# Mutating a minibinder against a Rap1a/Tai family immunity protein

The target was a Rap1a/Tai family immunity protein from Massilia.

Target sequence: MNNLAALVALMLPLLSHAAPVPQLAGDELVLKYFGDPLTREGMPKGRAFVDRETARAYMDGIIDLTEGRSWCDPRNAPTHEIHTDVVHAIATLSAERRKSNAAVLVEQALVVRYPCKITKGNR

Starting binder: GRSAFREIYESLGSDSRDDFLEAASQRLDQFETDFLKAHPGVSREIRRAFRAMMRAVRRAAMELPLDEAAAEGDRLLNAFLAKLNS

All structures and changes in binding described here were predicted, not measured.

## Met62Leu

In the starting binder, the initial template, Met62 lay against the target's Phe49 and Glu53. The Met62Leu variant was predicted to keep the template's affinity. Leucine still reached Phe49 but lost Glu53, suggesting that the latter contact mattered little. The template stayed unchanged.

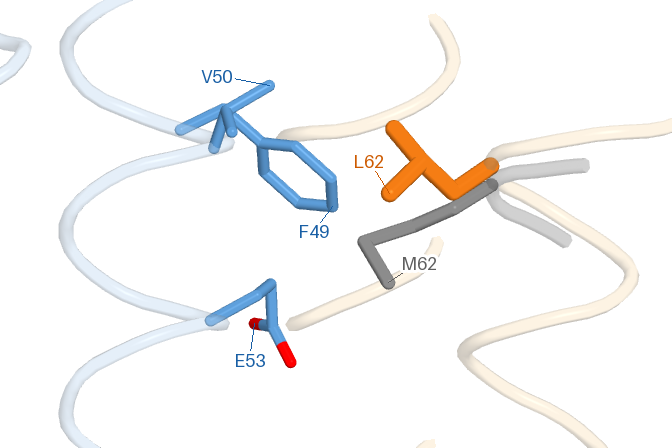
Met62Leu near target Phe49, Val50 and Glu53, with the old side chain gray, the new one orange and target residues blue. Dashes in these pictures mark polar contacts in a single prediction; the text goes by what most predictions agree on, which may be fewer bonds.

## Glu32Phe/Arg47Met/Arg48Gln

Binder Glu32 touched target Pro78 and hydrogen-bonded to Thr79, including its backbone. Binder Arg47 hydrogen-bonded to target Asn76, and Arg48 formed a salt bridge with target Glu67. Predicted affinity fell far below the template's. No reliable binding geometry emerged, and with three polar contacts altered together, none could be singled out.

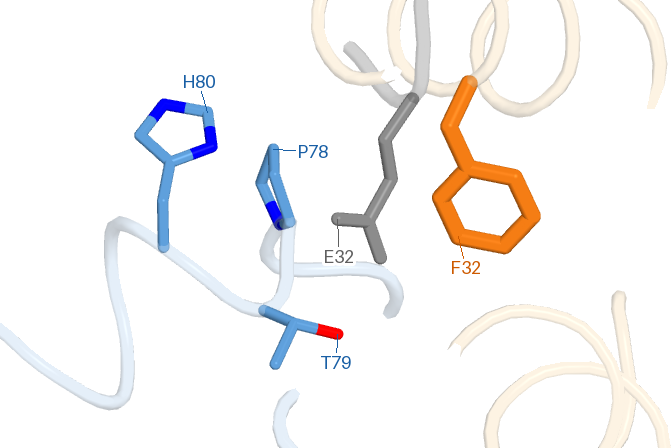
Glu32Phe overlaid on the template's pose, near target Pro78, Thr79 and His80.

## Arg44Ile/Arg51Trp/Met62Gly

Binder Arg44 rested against target Glu67 and Asp73, Arg51 bridged target Asp64 and Glu67, and Met62 touched target Phe49 and Glu53. Modelling estimated that these mutations diminished binding. The binder shifted, Ile44 and Gly62 made no lasting contact, and Trp51 touched only target Thr79. Removing two positive charges from an acidic patch plausibly contributed.

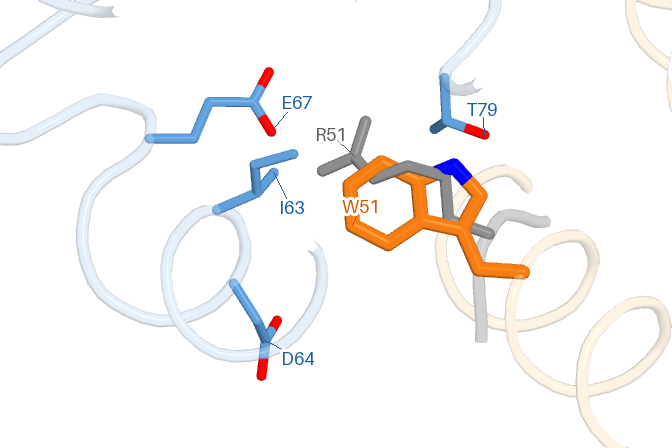
Arg51Trp near target Ile63, Asp64, Glu67 and Thr79.

## Glu32Leu

This mutation changed only binder Glu32, the hydrogen-bond partner of target Thr79. With leucine in place, the binder was predicted to underperform the template badly. It had no dependable pose. A hydrocarbon side chain cannot accept hydrogen bonds, so the glutamate's grip on Thr79 was probably a key anchor.

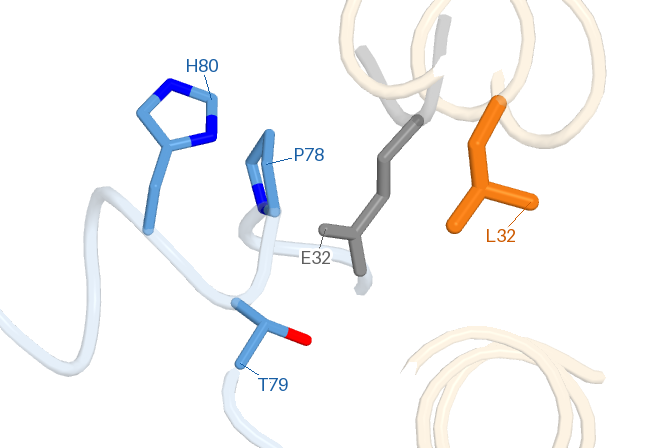
Glu32Leu overlaid on the template's pose, near target Pro78, Thr79 and His80.

## Arg47Leu

Binder Arg47 lay against Asn76 in a target loop and hydrogen-bonded to it. Following Arg47Leu, computed binding was sharply reduced. Leucine still touched Asn76 but made no hydrogen bond, the binder shifted, and its Arg51 lost the salt bridge to target Glu67. This loop apparently needed a long, polar partner.

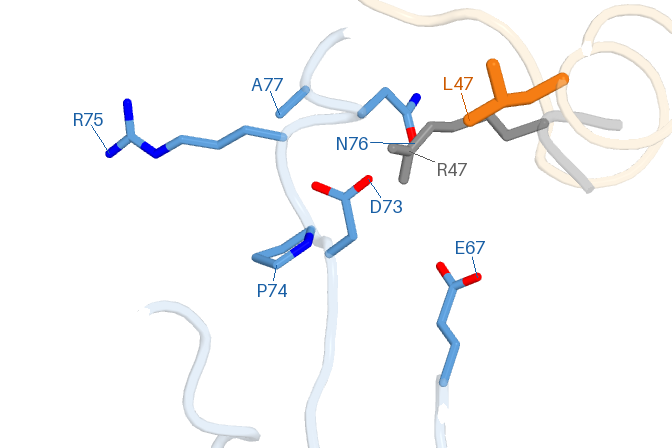
Arg47Leu near target Glu67 and the Asp73 to Ala77 stretch.

## Leu36Thr/Pro40Asn/Arg51Tyr

Binder Leu36 sat against target Pro78, loop residue Pro40 grazed target Asn76, and Arg51 paired with target Asp64 and Glu67. The variant was expected to bind much less tightly than the template. It could not be placed reliably. Losing a hydrophobic contact, the salt bridges or proline's rigidity could each have contributed.

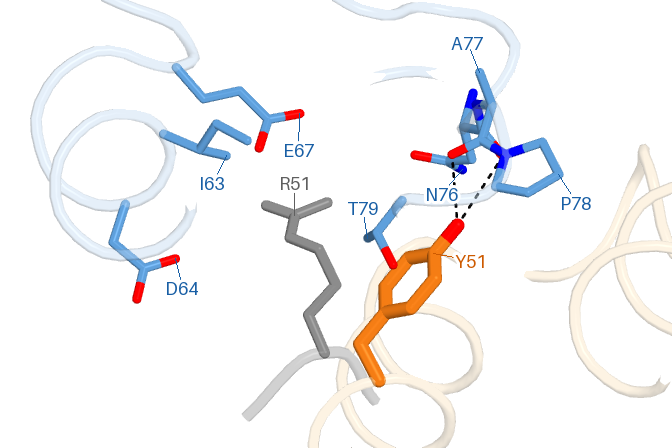
Arg51Tyr near target Asp64, Glu67, Pro78 and Thr79.

## Glu22Lys

Binder Glu22 formed a salt bridge with target Arg52. The Glu22Lys variant was predicted to retain the template's affinity. Lysine found no lasting partner, so the bridge seemed dispensable, as solvent-exposed ion pairs often are. The mutation was not carried forward.

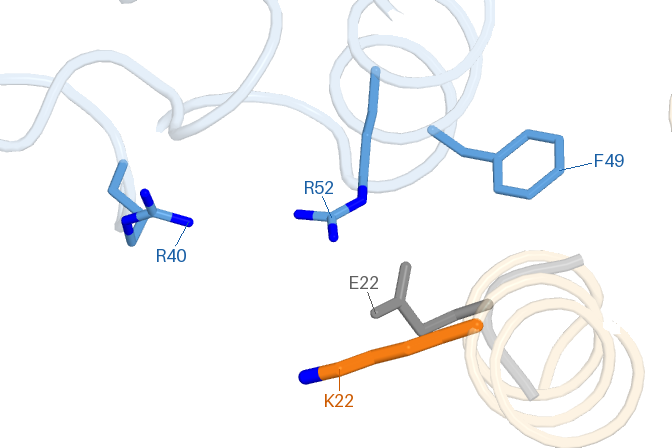
Glu22Lys near target Arg40, Phe49 and Arg52.

## Glu22Leu/Asp29Thr/Glu32Ser

These acids on the binder's second helix engaged target Arg52, Arg56 and Thr79, respectively. Computed affinity was greatly diminished versus the template. No trustworthy complex emerged. Given the single mutations at 22 and 32, losing Glu32 was the likelier cause, although Asp29 may also have mattered.

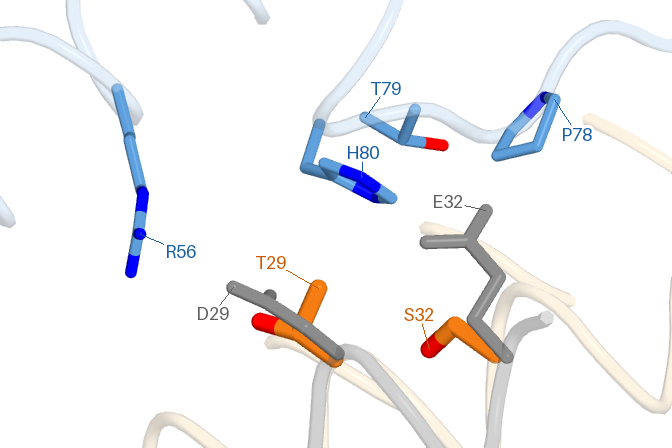
Asp29Thr/Glu32Ser near target Arg56, Pro78, Thr79 and His80.

## Arg51Thr

Arg51, on the binder's third helix, bridged target Asp64 and Glu67 and touched Thr79. The calculations estimated that Arg51Thr weakened binding. Threonine hydrogen-bonded to Thr79, and the shifted binder gained contacts with target His80, but both salt bridges were gone. A short, neutral side chain apparently could not replace a charge reaching those acids.

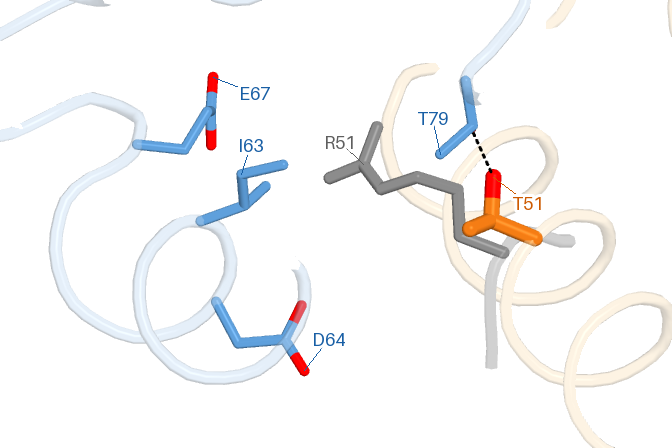
Arg51Thr near target Ile63, Asp64, Glu67 and Thr79.

## Glu22Arg/Arg48Phe/Arg58Glu

Binder Glu22 paired with target Arg52, binder Arg48 paired with target Glu67, and binder Arg58 sat near the like-charged target Arg56. With these mutations in place, the binder matched the template in predicted binding. In a shifted pose, Arg22 touched target Phe49, Phe48 touched Asp64, and Glu58 approached Glu53, apparently trading one repulsion for another. Gains and losses may have cancelled, and the template was kept.

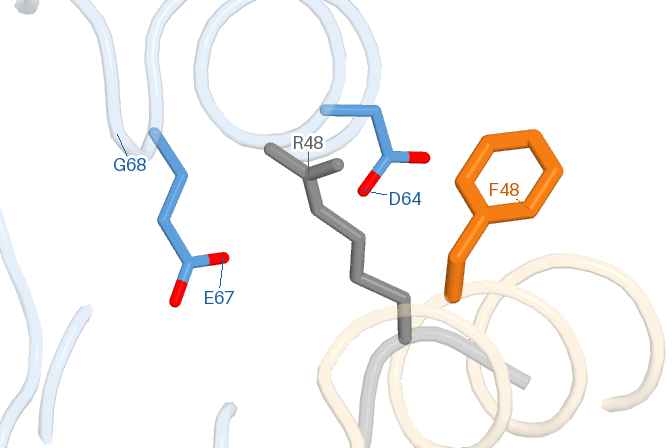
Arg48Phe near target Asp64, Glu67 and Gly68.

## Asp29His/Arg51Ser/Arg58Gly

Binder Asp29 paired with target Arg56 and touched His80, Arg51 bridged target Asp64 and Glu67, and Arg58 lay near target Arg56. Following these mutations, modelled binding dropped steeply. The pose was too uncertain to interpret. Both salt-bridging residues had been replaced, and glycine may also have loosened the helix.

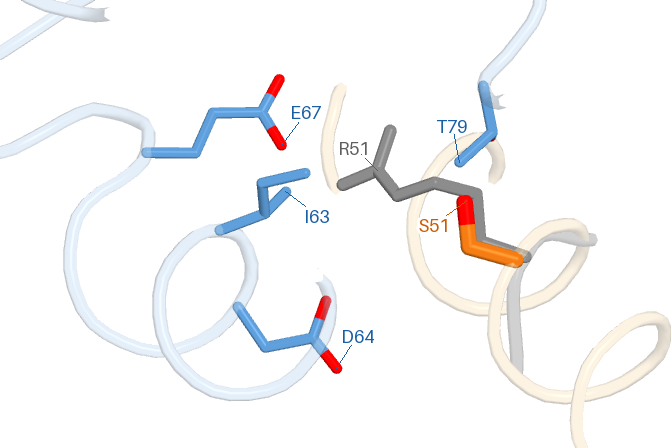
Arg51Ser overlaid on the template's pose, near target Ile63, Asp64, Glu67 and Thr79.

## Leu21Arg/Arg44Lys/Arg48Met

Binder Leu21 rested on target Phe49, Arg44 touched target Glu67 and Asp73, and Arg48 bonded to target Glu67. The variant was predicted to bind about as tightly as the template. Arg21 still lay against Phe49, Lys44 kept Glu67, and Met48 only brushed Asp64. The salt bridge from binder Arg48 again looked expendable. The template stayed unchanged.

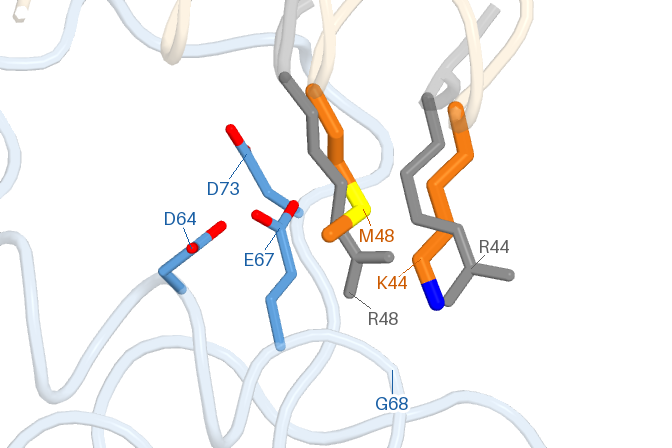
Arg44Lys/Arg48Met near target Asp64, Glu67, Gly68 and Asp73.

## Thr33Lys/Met54Arg/Met62Leu

Binder Thr33 touched target Pro78, Met54 had no lasting target contact, and Met62 lay against target Phe49 and Glu53. The variant was predicted to gain affinity and became the new template.

Lys33 only skimmed Pro78, Arg54 sat near the like-charged target Arg56, and Leu62 left the interface. The binder shifted, gaining a hydrogen bond from Ser25 to target Arg56 and a contact from Arg51 to target Asp60. The new side chains' contacts did not explain the gain, and no single mutation could be credited.

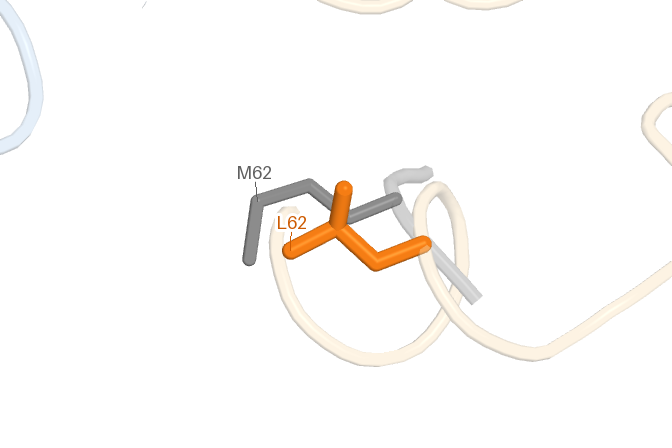
Met62Leu with the old binder overlaid on the new pose, where no target residue was close enough to draw.

## Glu32Asp/Leu36Glu/Arg48Tyr

In the new template, binder Glu32 still held target Thr79, Leu36 touched target Pro78, and Arg48 grazed target Asp64 and Glu67. Predicted affinity was far below the template's. No convincing pose was found. Shortening the acid at 32 and putting a charge against the nonpolar proline ring were both plausible causes.

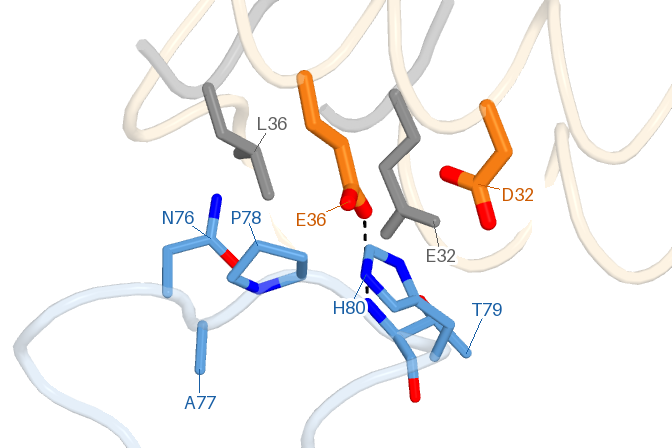
Glu32Asp/Leu36Glu near the target's Asn76 to His80 stretch.

## Arg55Glu

Binder Arg55 formed a salt bridge with target Asp64. Modelling estimated that Arg55Glu left binding about the same. Glutamate made no lasting contact, while binder Lys33 gained a salt bridge with target Glu81. Either the old bridge contributed little or changes elsewhere offset its loss. The template kept Arg55.

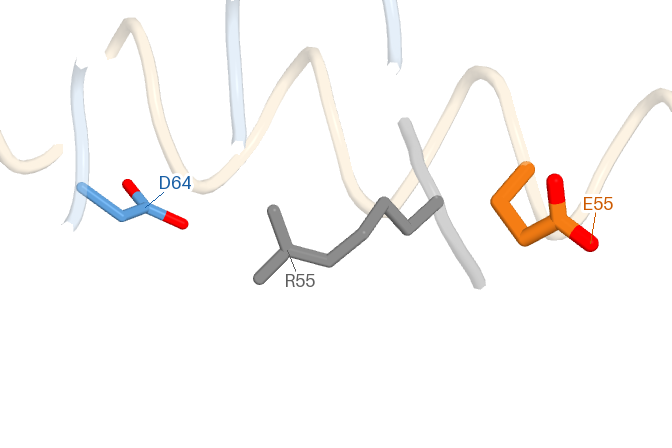
Arg55Glu near target Asp64.

## Glu32Asp/Arg44Pro/Ala49Glu

Binder Glu32 bonded to target Thr79, Arg44 touched target Glu67, and binder Ala49 had no lasting target contact. With these mutations in place, the binder was predicted to fall far short of the template. Yet Asp32 kept the hydrogen bonds to Thr79, Pro44 still grazed Glu67, and Glu49 stayed clear of the target. The contacts did not account for so large a loss, although proline may have strained the helix.

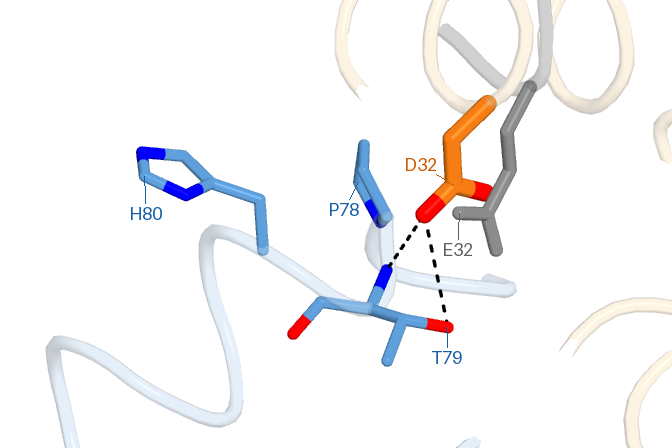
Glu32Asp near target Pro78, Thr79 and His80.

## Arg58Met

In this template, binder Arg58 formed a salt bridge with target Glu53. Following Arg58Met, predicted binding was enhanced, and the variant became the template. Met58 settled against target Phe49, while binder Arg54 took over the bridge to Glu53. The likely benefit was a flexible hydrophobic side chain on the aromatic ring, with Glu53 still paired and one fewer positive charge near target Arg56.

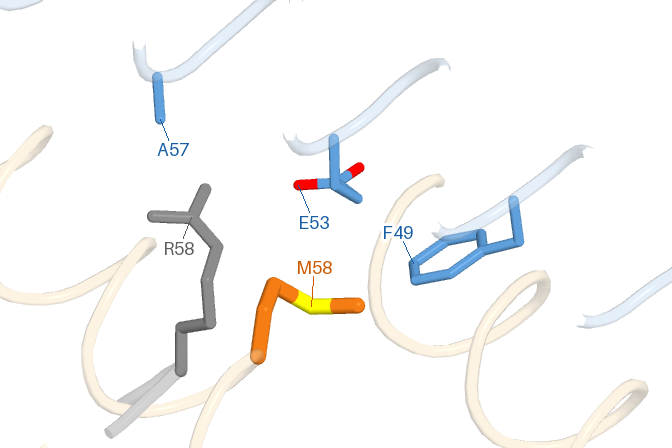
Arg58Met near target Phe49, Glu53 and Ala57.

## Leu36Ile/Arg44Tyr/Arg51Gly

Binder Leu36 lay against target Asn76 and Pro78, Arg44 touched target Glu67, and Arg51 bridged to target Asp64 while touching Asp60 and Thr79. The variant was expected to bind far less tightly than the template. Its placement was unreliable. Losing Arg51 was a likely contributor, since replacing it alone had already lowered predicted binding.

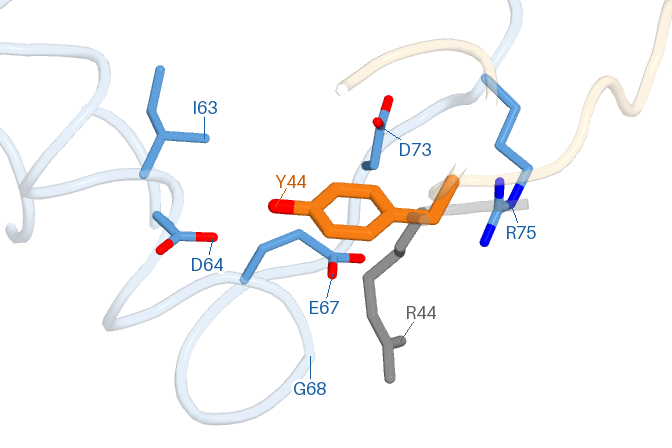
Arg44Tyr near target Asp64, Glu67, Asp73 and Arg75.

## Asp29Asn/Arg48Asn/Arg51His

Binder Asp29 paired with target Arg56, Arg48 hydrogen-bonded to the backbone of target Asp64, and Arg51 bridged to that same aspartate. The variant was predicted to lose much of the template's affinity. Asn29 kept only target His80, Asn48 lost contact, and His51 hydrogen-bonded to target Thr79. Binder Arg55 also lost its bridge to target Asp60. The remaining neutral contacts apparently could not replace the charge pairs.

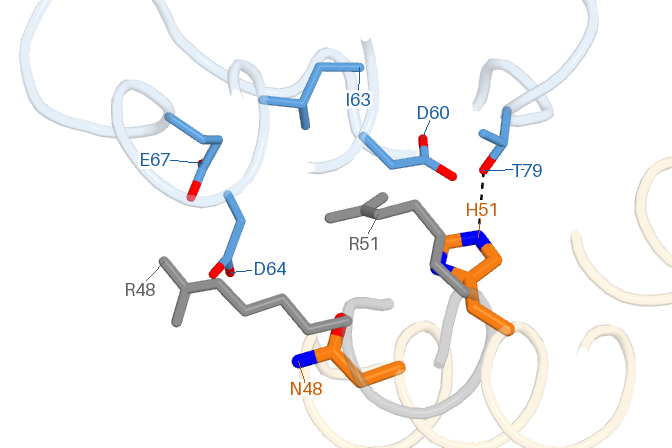
Arg51His/Arg48Asn near target Asp60, Asp64, Glu67 and Thr79.

## The best design and what this target favors

The best design carried Thr33Lys/Met54Arg/Arg58Met/Met62Leu. It was predicted to bind far better than the starting binder, with a confidently modelled interface.

Final binder: GRSAFREIYESLGSDSRDDFLEAASQRLDQFEKDFLKAHPGVSREIRRAFRAMRRAVMRAALELPLDEAAAEGDRLLNAFLAKLNS

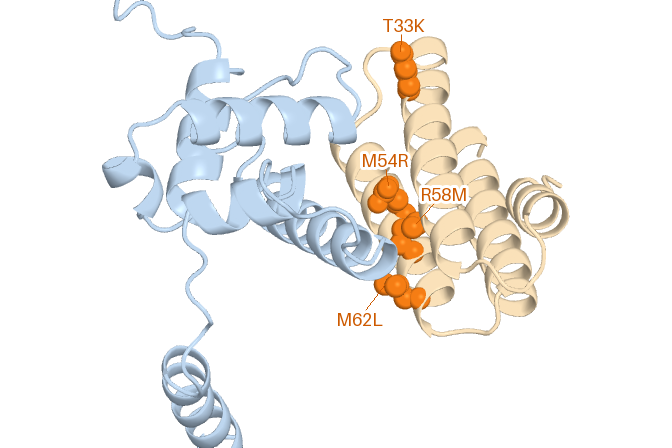
The final complex, with the target pale blue, the binder pale orange and side chains differing from the start as orange spheres.

The predictions favored three polar anchors on the binder: glutamate at 32 to hydrogen-bond with target Thr79, arginine at 51 to meet the acidic patch around target Asp64, and arginine at 47, which ended up against target Glu67 and Pro74. A single substitution at each lowered predicted binding. Keeping Asp29 opposite target Arg56 and Leu36 against target Pro78 also looked prudent, although neither was mutated alone.

At target Phe49, the predictions favored hydrophobic cover from methionine at binder position 58, in a template where Arg54 could pair with target Glu53. Binder positions 22 and 55 tolerated charge reversal, and 21, 44, 48 and 62 accepted some substitutions. The changes to avoid were shortening the three anchors or stripping their charge, even when the replacement still touched the target.